# Editing a minibinder against acetate-CoA ligase subunit beta

The target is acetate-CoA ligase [ADP-forming] II subunit beta from Pyrococcus furiosus.

Target sequence: MKGEALKIIEEVLAQGRTAMVEYEAKQVLKAYGLPVPEEKLAKTLDEALKYAEEIGYPVAMKLMSPQILHKSDAKVVMLNIKSPEELKKKWEEIHENARKYRPDAEIFGVLIAPMLKPGREVIIGVTEDPQFGHAIMFGLGGIFVEILKDVTFRIIPITEKDARKMITEIKAYPILAGARGEEPADIEAIVDMLLKVSKLVDDLKDYIKEMDLNPVFVYRKGEGAVVVDARIILKG

Starting binder sequence: MNQAEVIEFYARLAKEAGLEISEVKILVIVALTQQAVDHDDDEAIDEIIESVRESDKSERQKRFLVEMVRDYAEYVREENRR

Co-folded model of the target and the binder:
């Protein structure tokens, strides 16, 4: 766990970078058993076609560049690619869009990912206070966090009791629990993720400045969760 | 009130009192206080207060934060009894 993650982090720092690209961040998460999709970094069109067949259409493509971290602004996320022919066209488009947005961007490759079924969106965040250490944050996605500020915090490391209270203390908890006959979300998956993030950040506290898992899709009880987007900022 | 509303409440009080205290500092101290109470750890409460008193903040800022810790700790104790 720690050794594998630290190797990735040290390589990023050796390049003089502190903001990890999404692929690198997800490999760190995977080292700690956090649920990331089966994704592969393609450096050529031929690799992308091969990986898409292995993963299974429909796929998504996301450009990986250390100079292009806000991928939506640069229009370098391509969704619902249903065939090799469509993939080839979107491969050309994603690279053209990257060049238009940042002509001198270094392109690490294109992340080939499965199209994930929608789930209940949640956010797990981490920030650091120099005096008191890392705070972990939990909330529902969208307006619940952005407008209603319906979030909870604890200081890492957290216990299982802490993780469960973080979840139940948000005002929107009944939505997760299946109020009015809706299927409950997989609360146990959220607890497990909070504990794993806590362990990851505690093990690597000398290296991690910030983390943002946004969104995480949480499925029905017993069906798990998956990290859709991830960002990690390292201490320089 | 949930934790986020508590953080916003204290941030607003600090602003109204003319105190320069970041919302991040308030949220971290609120989170630590909650954990200390949830763990029945009165020594941790004293450690939080000591850390505030040893900081580079002004005496007015320290008094505000110490009162916040004590008030919020009592609030969490009451909520945990329900």
């Amino acid at each position: 766990m720690k050794g594998e993650a630290l190797k990735i982090i040290e390589e990023v720092l050796a390049q003089g970078r502190t903001a990890m690209v999404e692929y690198e961040a997800k490999q760190v998460l995977k080292a700690y058993g956090l649920p990331v999709p089966e994704e592969k970094l393609a450096k050529t069109l031929d690799e992308a076609l091969k990986y898409a067949e292995e993963i299974g259409y429909p796929v998504a493509m996301k450009l990986m560049s250390p100079q292009i971290l806000h991928k939506s602004d640069a229009k370098v996320v391509m969704l619902n690619i249903k065939s090799p022919e469509e993939l080839k066209k979107k491969w050309e488009e994603i690279h053209e869009n990257a060049r238009k947005y940042r002509p001198d961007a270094e392109i690490f490759g294109v992340l080939i990912a499965p199209m994930l079924k929608p789930g209940r969106e949640v956010i797990i965040g981490v920030t650091e206070d120099p005096q008191f250490g890392h705070a972990i944050m939990f909330g529902l996605g969208g307006i619940f966090v952005e407008i209603l500020k319906d979030v909870t915090f604890r200081i890492i490391p957290i216990t299982e009791k802490d993780a469960r209270k973080m979840i139940t203390e948000i005002k929107a908890y009944p939505i997760l629990a299946g109020a009015r006959g809706e299927e409950p979300a997989d609360i146990e998956a959220i607890v497990d993720m909070l504990l794993k993030v806590s362990k990851l950040v505690d093990d690597l506290k000398d290296y991690i400045k910030e983390m943002d898992l946004n969104p995480v899709f949480v499925y029905r009880k017993g069906e798990g969760a998956v990290v859709v987007d991830a960002r990690i900022i390292l201490k320089g | 009130m949930n934790q986020a509303e508590v953080i916003e409440f204290y941030a607003r009080l600090a602003k109204e009192a003319g105190l320069e205290i970041s919302e991040v500092k308030i949220l971290v101290i609120v989170a630590l206080t909650q954990q200390a109470v949830d763990h029945d750890d009165d020594e941790a409460i004293d450690e939080i207060i000591e850390s505030v008193r040893e900081s580079d903040k002004s005496e007015r800022q320290k008094r505000f934060l110490v009162e916040m810790v004590r008030d919020y700790a009592e609030y969490v104790r009451e909520e945990n009894r329900r």

All structures and binding outcomes described here come from computation rather than measurement.

## E5Q

With E5Q, the modelled interaction is about as strong as in the starting design, which serves as the reference until a mutant improves on it. E5, in binder helix 1, forms a salt bridge with target K171. Glutamine gives up the charge but hydrogen-bonds to the same lysine, suggesting that a neutral polar partner is enough here. The edit is not kept.

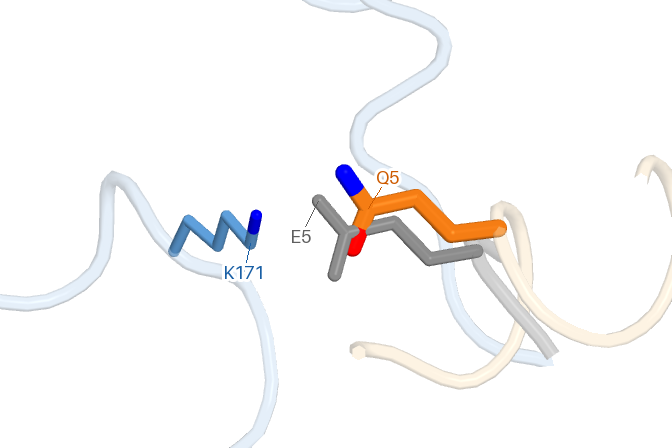
E5Q beside target K171, with the old side chain in gray, the new one in orange and the target residue in blue. Only one of the repeated predictions is pictured each time, with dashes for its possible hydrogen bonds; some don't hold up in repeat predictions, and the text doesn't count them.

## S51Q and N80Q

Together, S51Q and N80Q leave the modelled interaction essentially unchanged. In binder helix 3, residue 51 still touches target F132 and hydrogen-bonds to target Q131. That bond uses the binder's backbone, so it can survive a change of side chain. In helix 4, Q80 only grazes target K165, to which N80 hydrogen-bonds. Neither edit is retained.

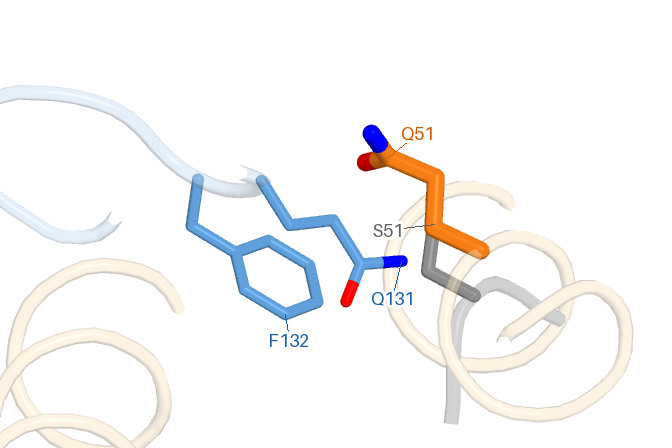
S51Q with target Q131 and F132.

## Q34W

Q34W makes little difference to the modelled interaction. Q34, in binder helix 2, lies against target R154 and hydrogen-bonds to target E169. Tryptophan keeps the arginine contact and loses the bond. The site evidently has room for a large ring but offers no net reward for it, and the reference stands.

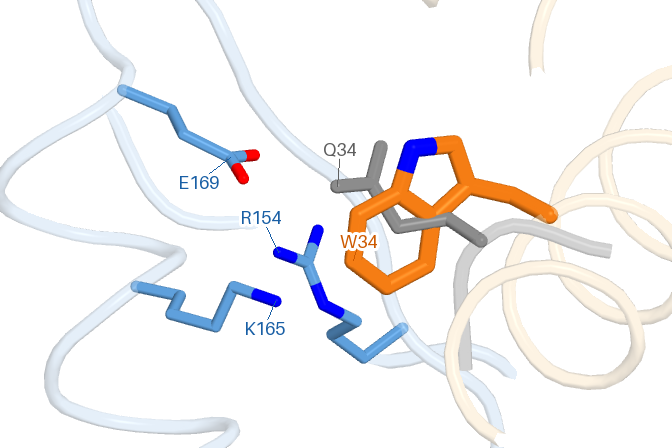
Q34W with target R154, K165 and E169.

## E23F and H39Y

The modelled interaction gets stronger with E23F and H39Y. Binder residue 23 has no lasting target contact in either form. Farther along helix 2, H39 hydrogen-bonds to target D162; tyrosine preserves that bond, adds one to target T159 and rests against target K161 and D162. Its longer, hydroxyl-tipped ring is a plausible source of the gain, although the paired edits cannot be separated. This mutant becomes the reference.

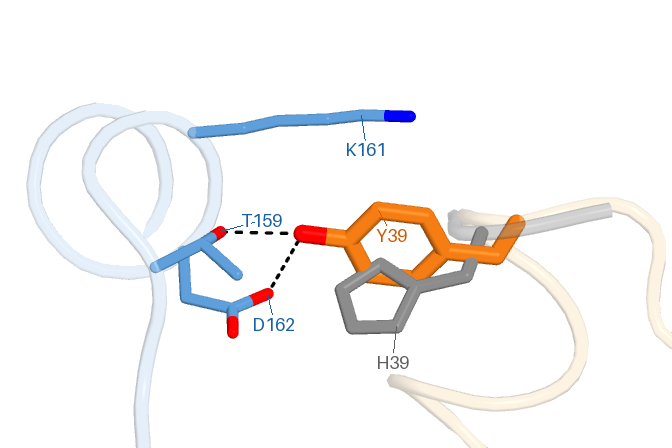
H39Y with target T159, K161 and D162.

## N80D

N80D has no appreciable effect on the modelled interaction. In the reference, N80 of binder helix 4 only brushes target K165. Aspartate could in principle pair with that lysine, but it makes no steady contact with the target. The position appears peripheral, and asparagine stays.

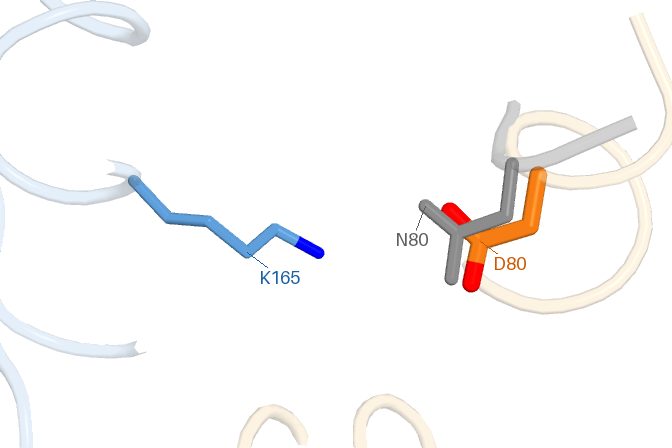
N80D with target K165.

## V28F and Y39H

Combining V28F with Y39H leaves the modelled interaction about level. V28, in binder helix 2, touches target D129, F132 and I155, and phenylalanine extends this patch to target T127, E128, H134 and A135. Meanwhile, histidine at binder position 39 loses the contacts with target T159 and K161. A gain may be cancelling a loss, or both effects may be small. Neither edit is kept.

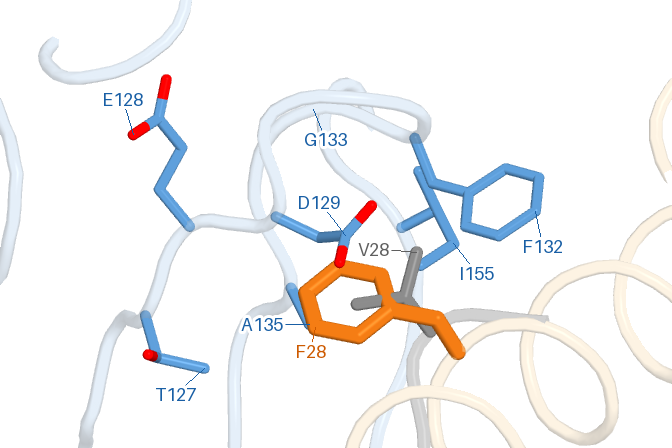
V28F with target T127, E128, D129, F132, G133, A135 and I155.

## L32D and D38Q

With L32D and D38Q, the modelled interaction gets far weaker. The mutant cannot be placed reliably on the target, so only the reference offers clues. There, binder L32 lies against the hydrophobic target residues F132 and I155, while binder D38 forms salt bridges with target R154 and K165. Burying a carboxylate at position 32 would be costly, and neutralizing position 38 would remove its ion pairs. Either helix 2 edit could be responsible, and both are discarded.

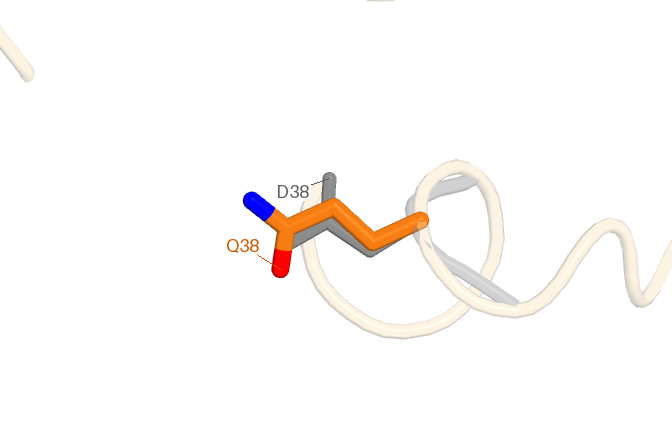
D38Q, with the old binder laid onto the new pose and no target residue near enough to draw.

## V28H

The modelled interaction holds steady with V28H. Histidine retains the neighbors of the binder's valine and adds hydrogen bonds to the target backbone at T127, D129, G133 and A135. Polar groups must shed water to form such bonds, which may explain why a richer set of contacts brings no net benefit. The reference keeps valine.

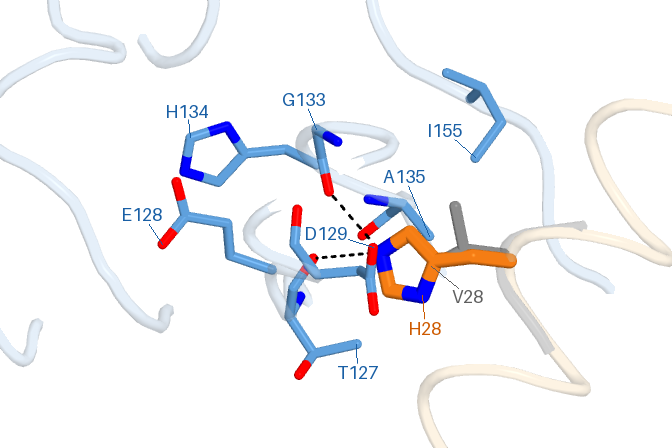
V28H with target T127, E128, D129, G133, H134, A135 and I155.

## K25R and I29M

K25R and I29M together weaken the modelled interaction. In binder helix 2, arginine reproduces lysine's salt bridge with target D129 and hydrogen bond to target Q131, while methionine meets target F132 as isoleucine does. The backbone bond from binder S51 to target Q131 disappears, but the contacts at the edited sites do not explain the decline. Both edits are dropped.

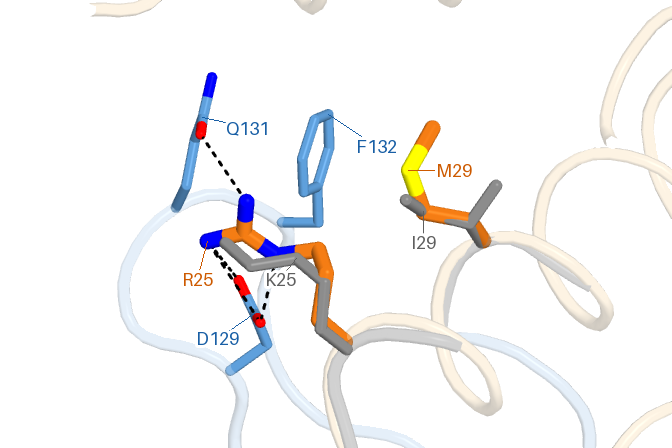
K25R and I29M with target D129, Q131 and F132.

## Q3M

After Q3M, the modelled interaction is much the same. Q3, in binder helix 1, lies against target F153 and hydrogen-bonds to its backbone. Methionine keeps only the packing. Either the bond contributes little or a more hydrophobic contact makes up for it. Glutamine is retained.

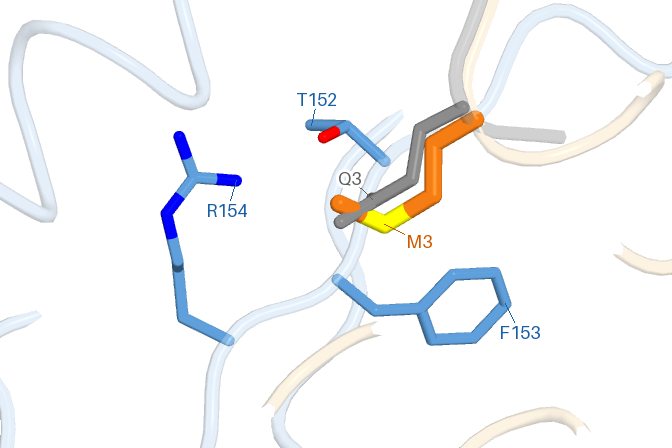
Q3M with target T152, F153 and R154.

## Q35V

Q35V scarcely alters the modelled interaction. From binder helix 2, Q35 touches target R154 and I155 and hydrogen-bonds to the backbone of the latter. The shorter valine keeps only the nonpolar contact with I155. As at position 3, a bond to the edge of a target strand seems dispensable. The reference is unchanged.

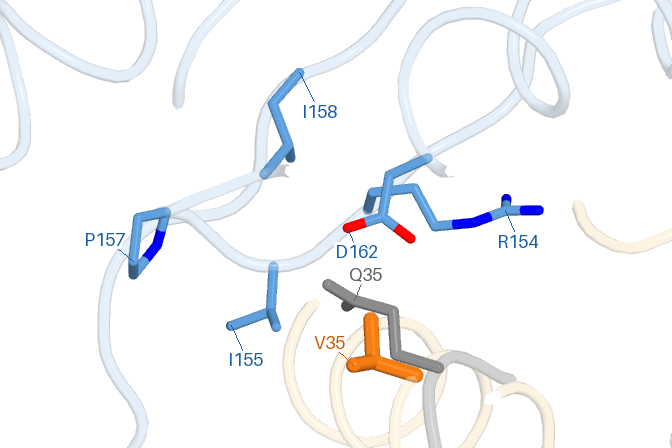
Q35V with target R154, I155, P157, I158 and D162.

## I29Y and A31D

The mutant carrying I29Y and A31D has a far weaker modelled interaction, and no dependable bound arrangement emerges. In helix 2 of the reference, I29 contacts target F132, and A31 nestles against target F153, R154 and I155. Aspartate would force charge and extra volume into that close fit, apparently without rescue by the nearby arginine. Tyrosine might also crowd F132, so the cause remains uncertain. Neither edit goes forward.

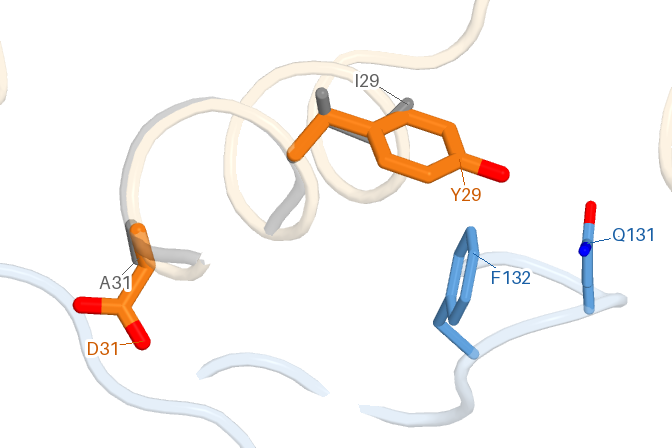
A31D and I29Y with target Q131 and F132, the old binder laid onto the new pose.

## Y39L and V52F

Y39L with V52F makes the modelled interaction much weaker. Leucine at binder position 39 loses all of tyrosine's contacts with target T159, K161 and D162, and neighboring binder D38 loses its salt bridge to target R154. In helix 3, residue 52 only skims the target before and after. Unlike tyrosine or histidine, leucine has no side-chain group for hydrogen bonding, a likely handicap on this polar patch, though F52 may contribute to the loss. Both edits are rejected.

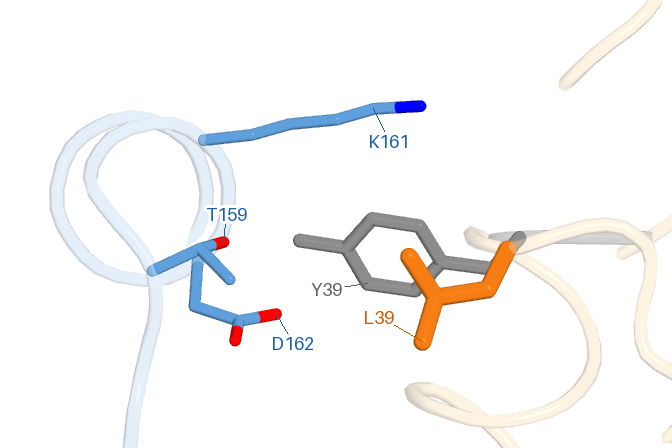
Y39L with target T159, K161 and D162.

## D38W

The modelled interaction gets slightly weaker with D38W. Tryptophan gives up the binder's salt bridges to target R154 and K165 and instead lies across target K161, D162 and K165. The penalty may be small because this packing partly compensates, and because the edit removes a negative charge close to target D162 and E169. Aspartate stays.

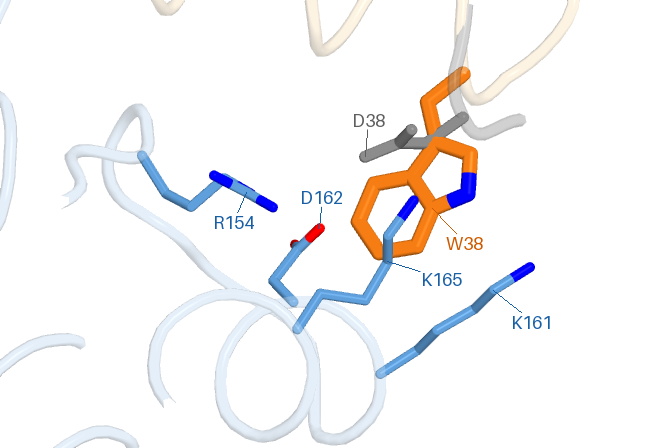
D38W with target R154, K161, D162 and K165.

## L27N and S51L

Pairing L27N with S51L greatly weakens the modelled interaction. Binder residue 27, in helix 2, still touches target F153, and residue 51 keeps its contacts with target Q131 and F132. Elsewhere, binder L32 parts from target F132. These shifts hardly account for so large a loss. A polar amide may be a poor partner for the F153 ring, but an effect of L51 cannot be excluded. The reference stands.

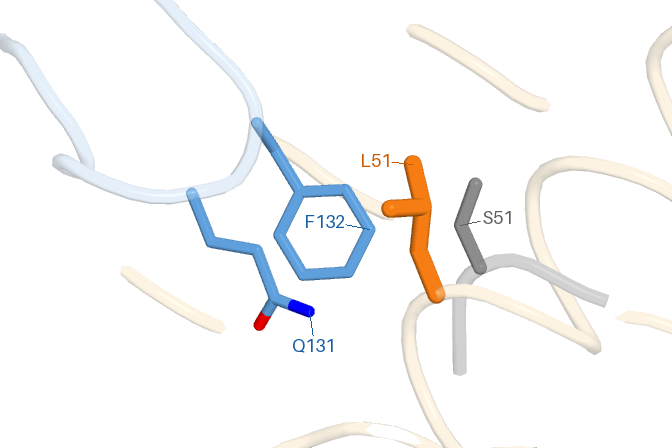
S51L with target Q131 and F132.

## L27I

L27I strengthens the modelled interaction. Both isomers contact target F153, so the gain involves no new partner for this residue. Isoleucine branches closer to the backbone and may seat helix 2 a little differently: binder V24 shifts from target D129 to T127, and binder V52 comes to rest on target F132. The mechanism is uncertain, but the edit is tested alone and earns the credit. This mutant becomes the reference.

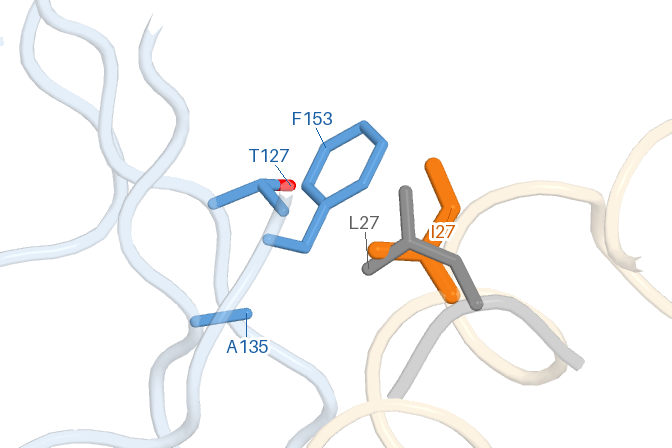
L27I with target T127, A135 and F153.

## V28A and V76L

With V28A and V76L, the modelled interaction gets slightly stronger. Alanine at binder position 28 stays against target D129 but no longer reaches target F132, while binder K25 regains its hydrogen bond to target Q131. Residue 76, in binder helix 4, makes no persistent target contact in either form. A smaller residue 28 may let its neighbors settle, or L76 may act through the binder's fold. Both edits enter the reference.

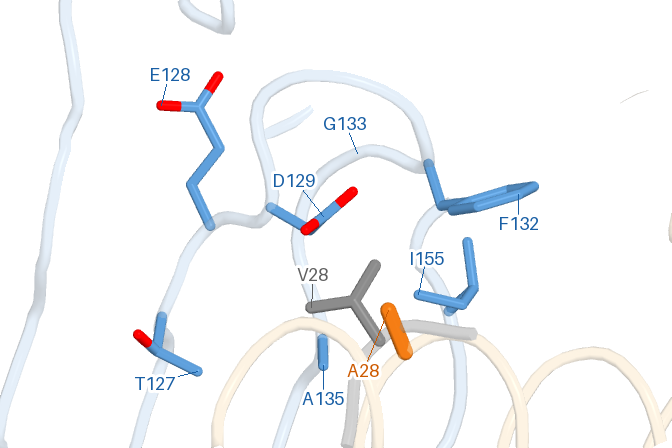
V28A with target T127, E128, D129, F132, G133, A135 and I155.

## I27L and A28T

Little changes in the modelled interaction when I27L accompanies A28T. Binder L27 keeps the contact with target F153, and threonine adds target F132 and I155 to alanine's contact with target D129. Given isoleucine's earlier advantage, the extra packing may offset the return to leucine, or that advantage may depend on residue 28. Neither edit is adopted.

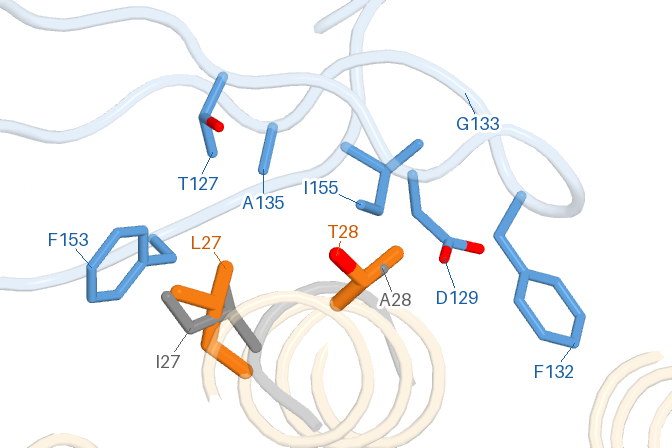
A28T and I27L with target T127, D129, F132, G133, A135, F153 and I155.

## A4F and L32Q

A4F and L32Q yield a weaker modelled interaction. In binder helix 1, A4 only grazes the target, whereas phenylalanine lies against target K149, V151 and F153. In helix 2, Q32 keeps leucine's contact with target I155 but loses target F132. As with L32D, a polar residue on this hydrophobic patch is a reasonable suspect, although neither edit at position 32 is tested alone. The pair is discarded.

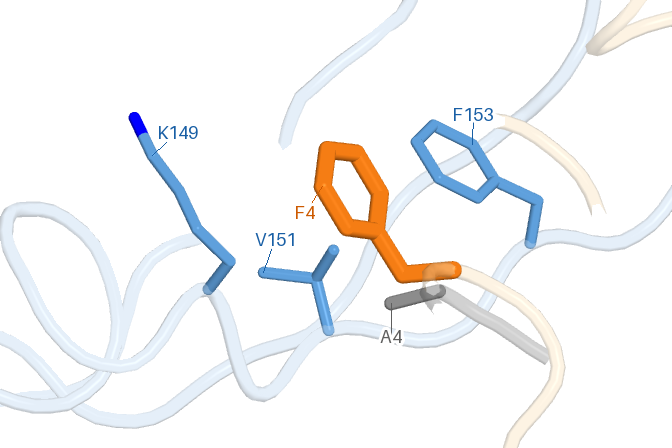
A4F with target K149, V151 and F153.

## The resulting design

The best design carries E23F, L27I, V28A, H39Y and V76L. Its modelled interaction is far stronger than that of the starting design, and its interface is predicted with confidence.

Final binder sequence: MNQAEVIEFYARLAKEAGLEISFVKIIAIVALTQQAVDYDDDEAIDEIIESVRESDKSERQKRFLVEMVRDYAEYLREENRR

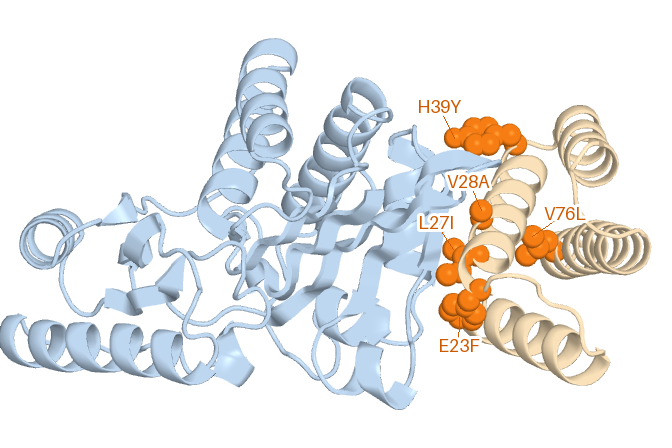
The whole final complex, with the target in pale blue, the binder in pale orange and side chains that differ from the start as orange spheres.

## What this target wants from a binder

The predictions favor a binder whose helix 2 presents a nonpolar face to target F132, F153 and I155. Binder positions 27, 29, 31 and 32 form that face. Isoleucine at 27 has the most direct support, while the case for isoleucine at 29, alanine at 31 and leucine at 32 rests on paired edits. Every mutant that puts a polar or charged residue on this face has weaker predicted binding, so such edits are best avoided.

Around that core, the predictions favor complementary polar groups. Binder K25 pairs with target D129, and binder D38 with target R154 and K165, although replacing D38 with tryptophan costs little. Binder position 39 appears to suit a ring that can hydrogen-bond near target T159 and D162, such as tyrosine, rather than a purely aliphatic side chain.

Binder position 28 accepts varied side chains, with alanine sufficient, and positions 3, 5, 34, 35 and 80 tolerate the replacements tried. Extra bulk at 28 or 34, or extra hydrogen bonds at 28, brings no evident gain in predicted binding: matching the chemistry of each target patch seems to matter more than adding contacts.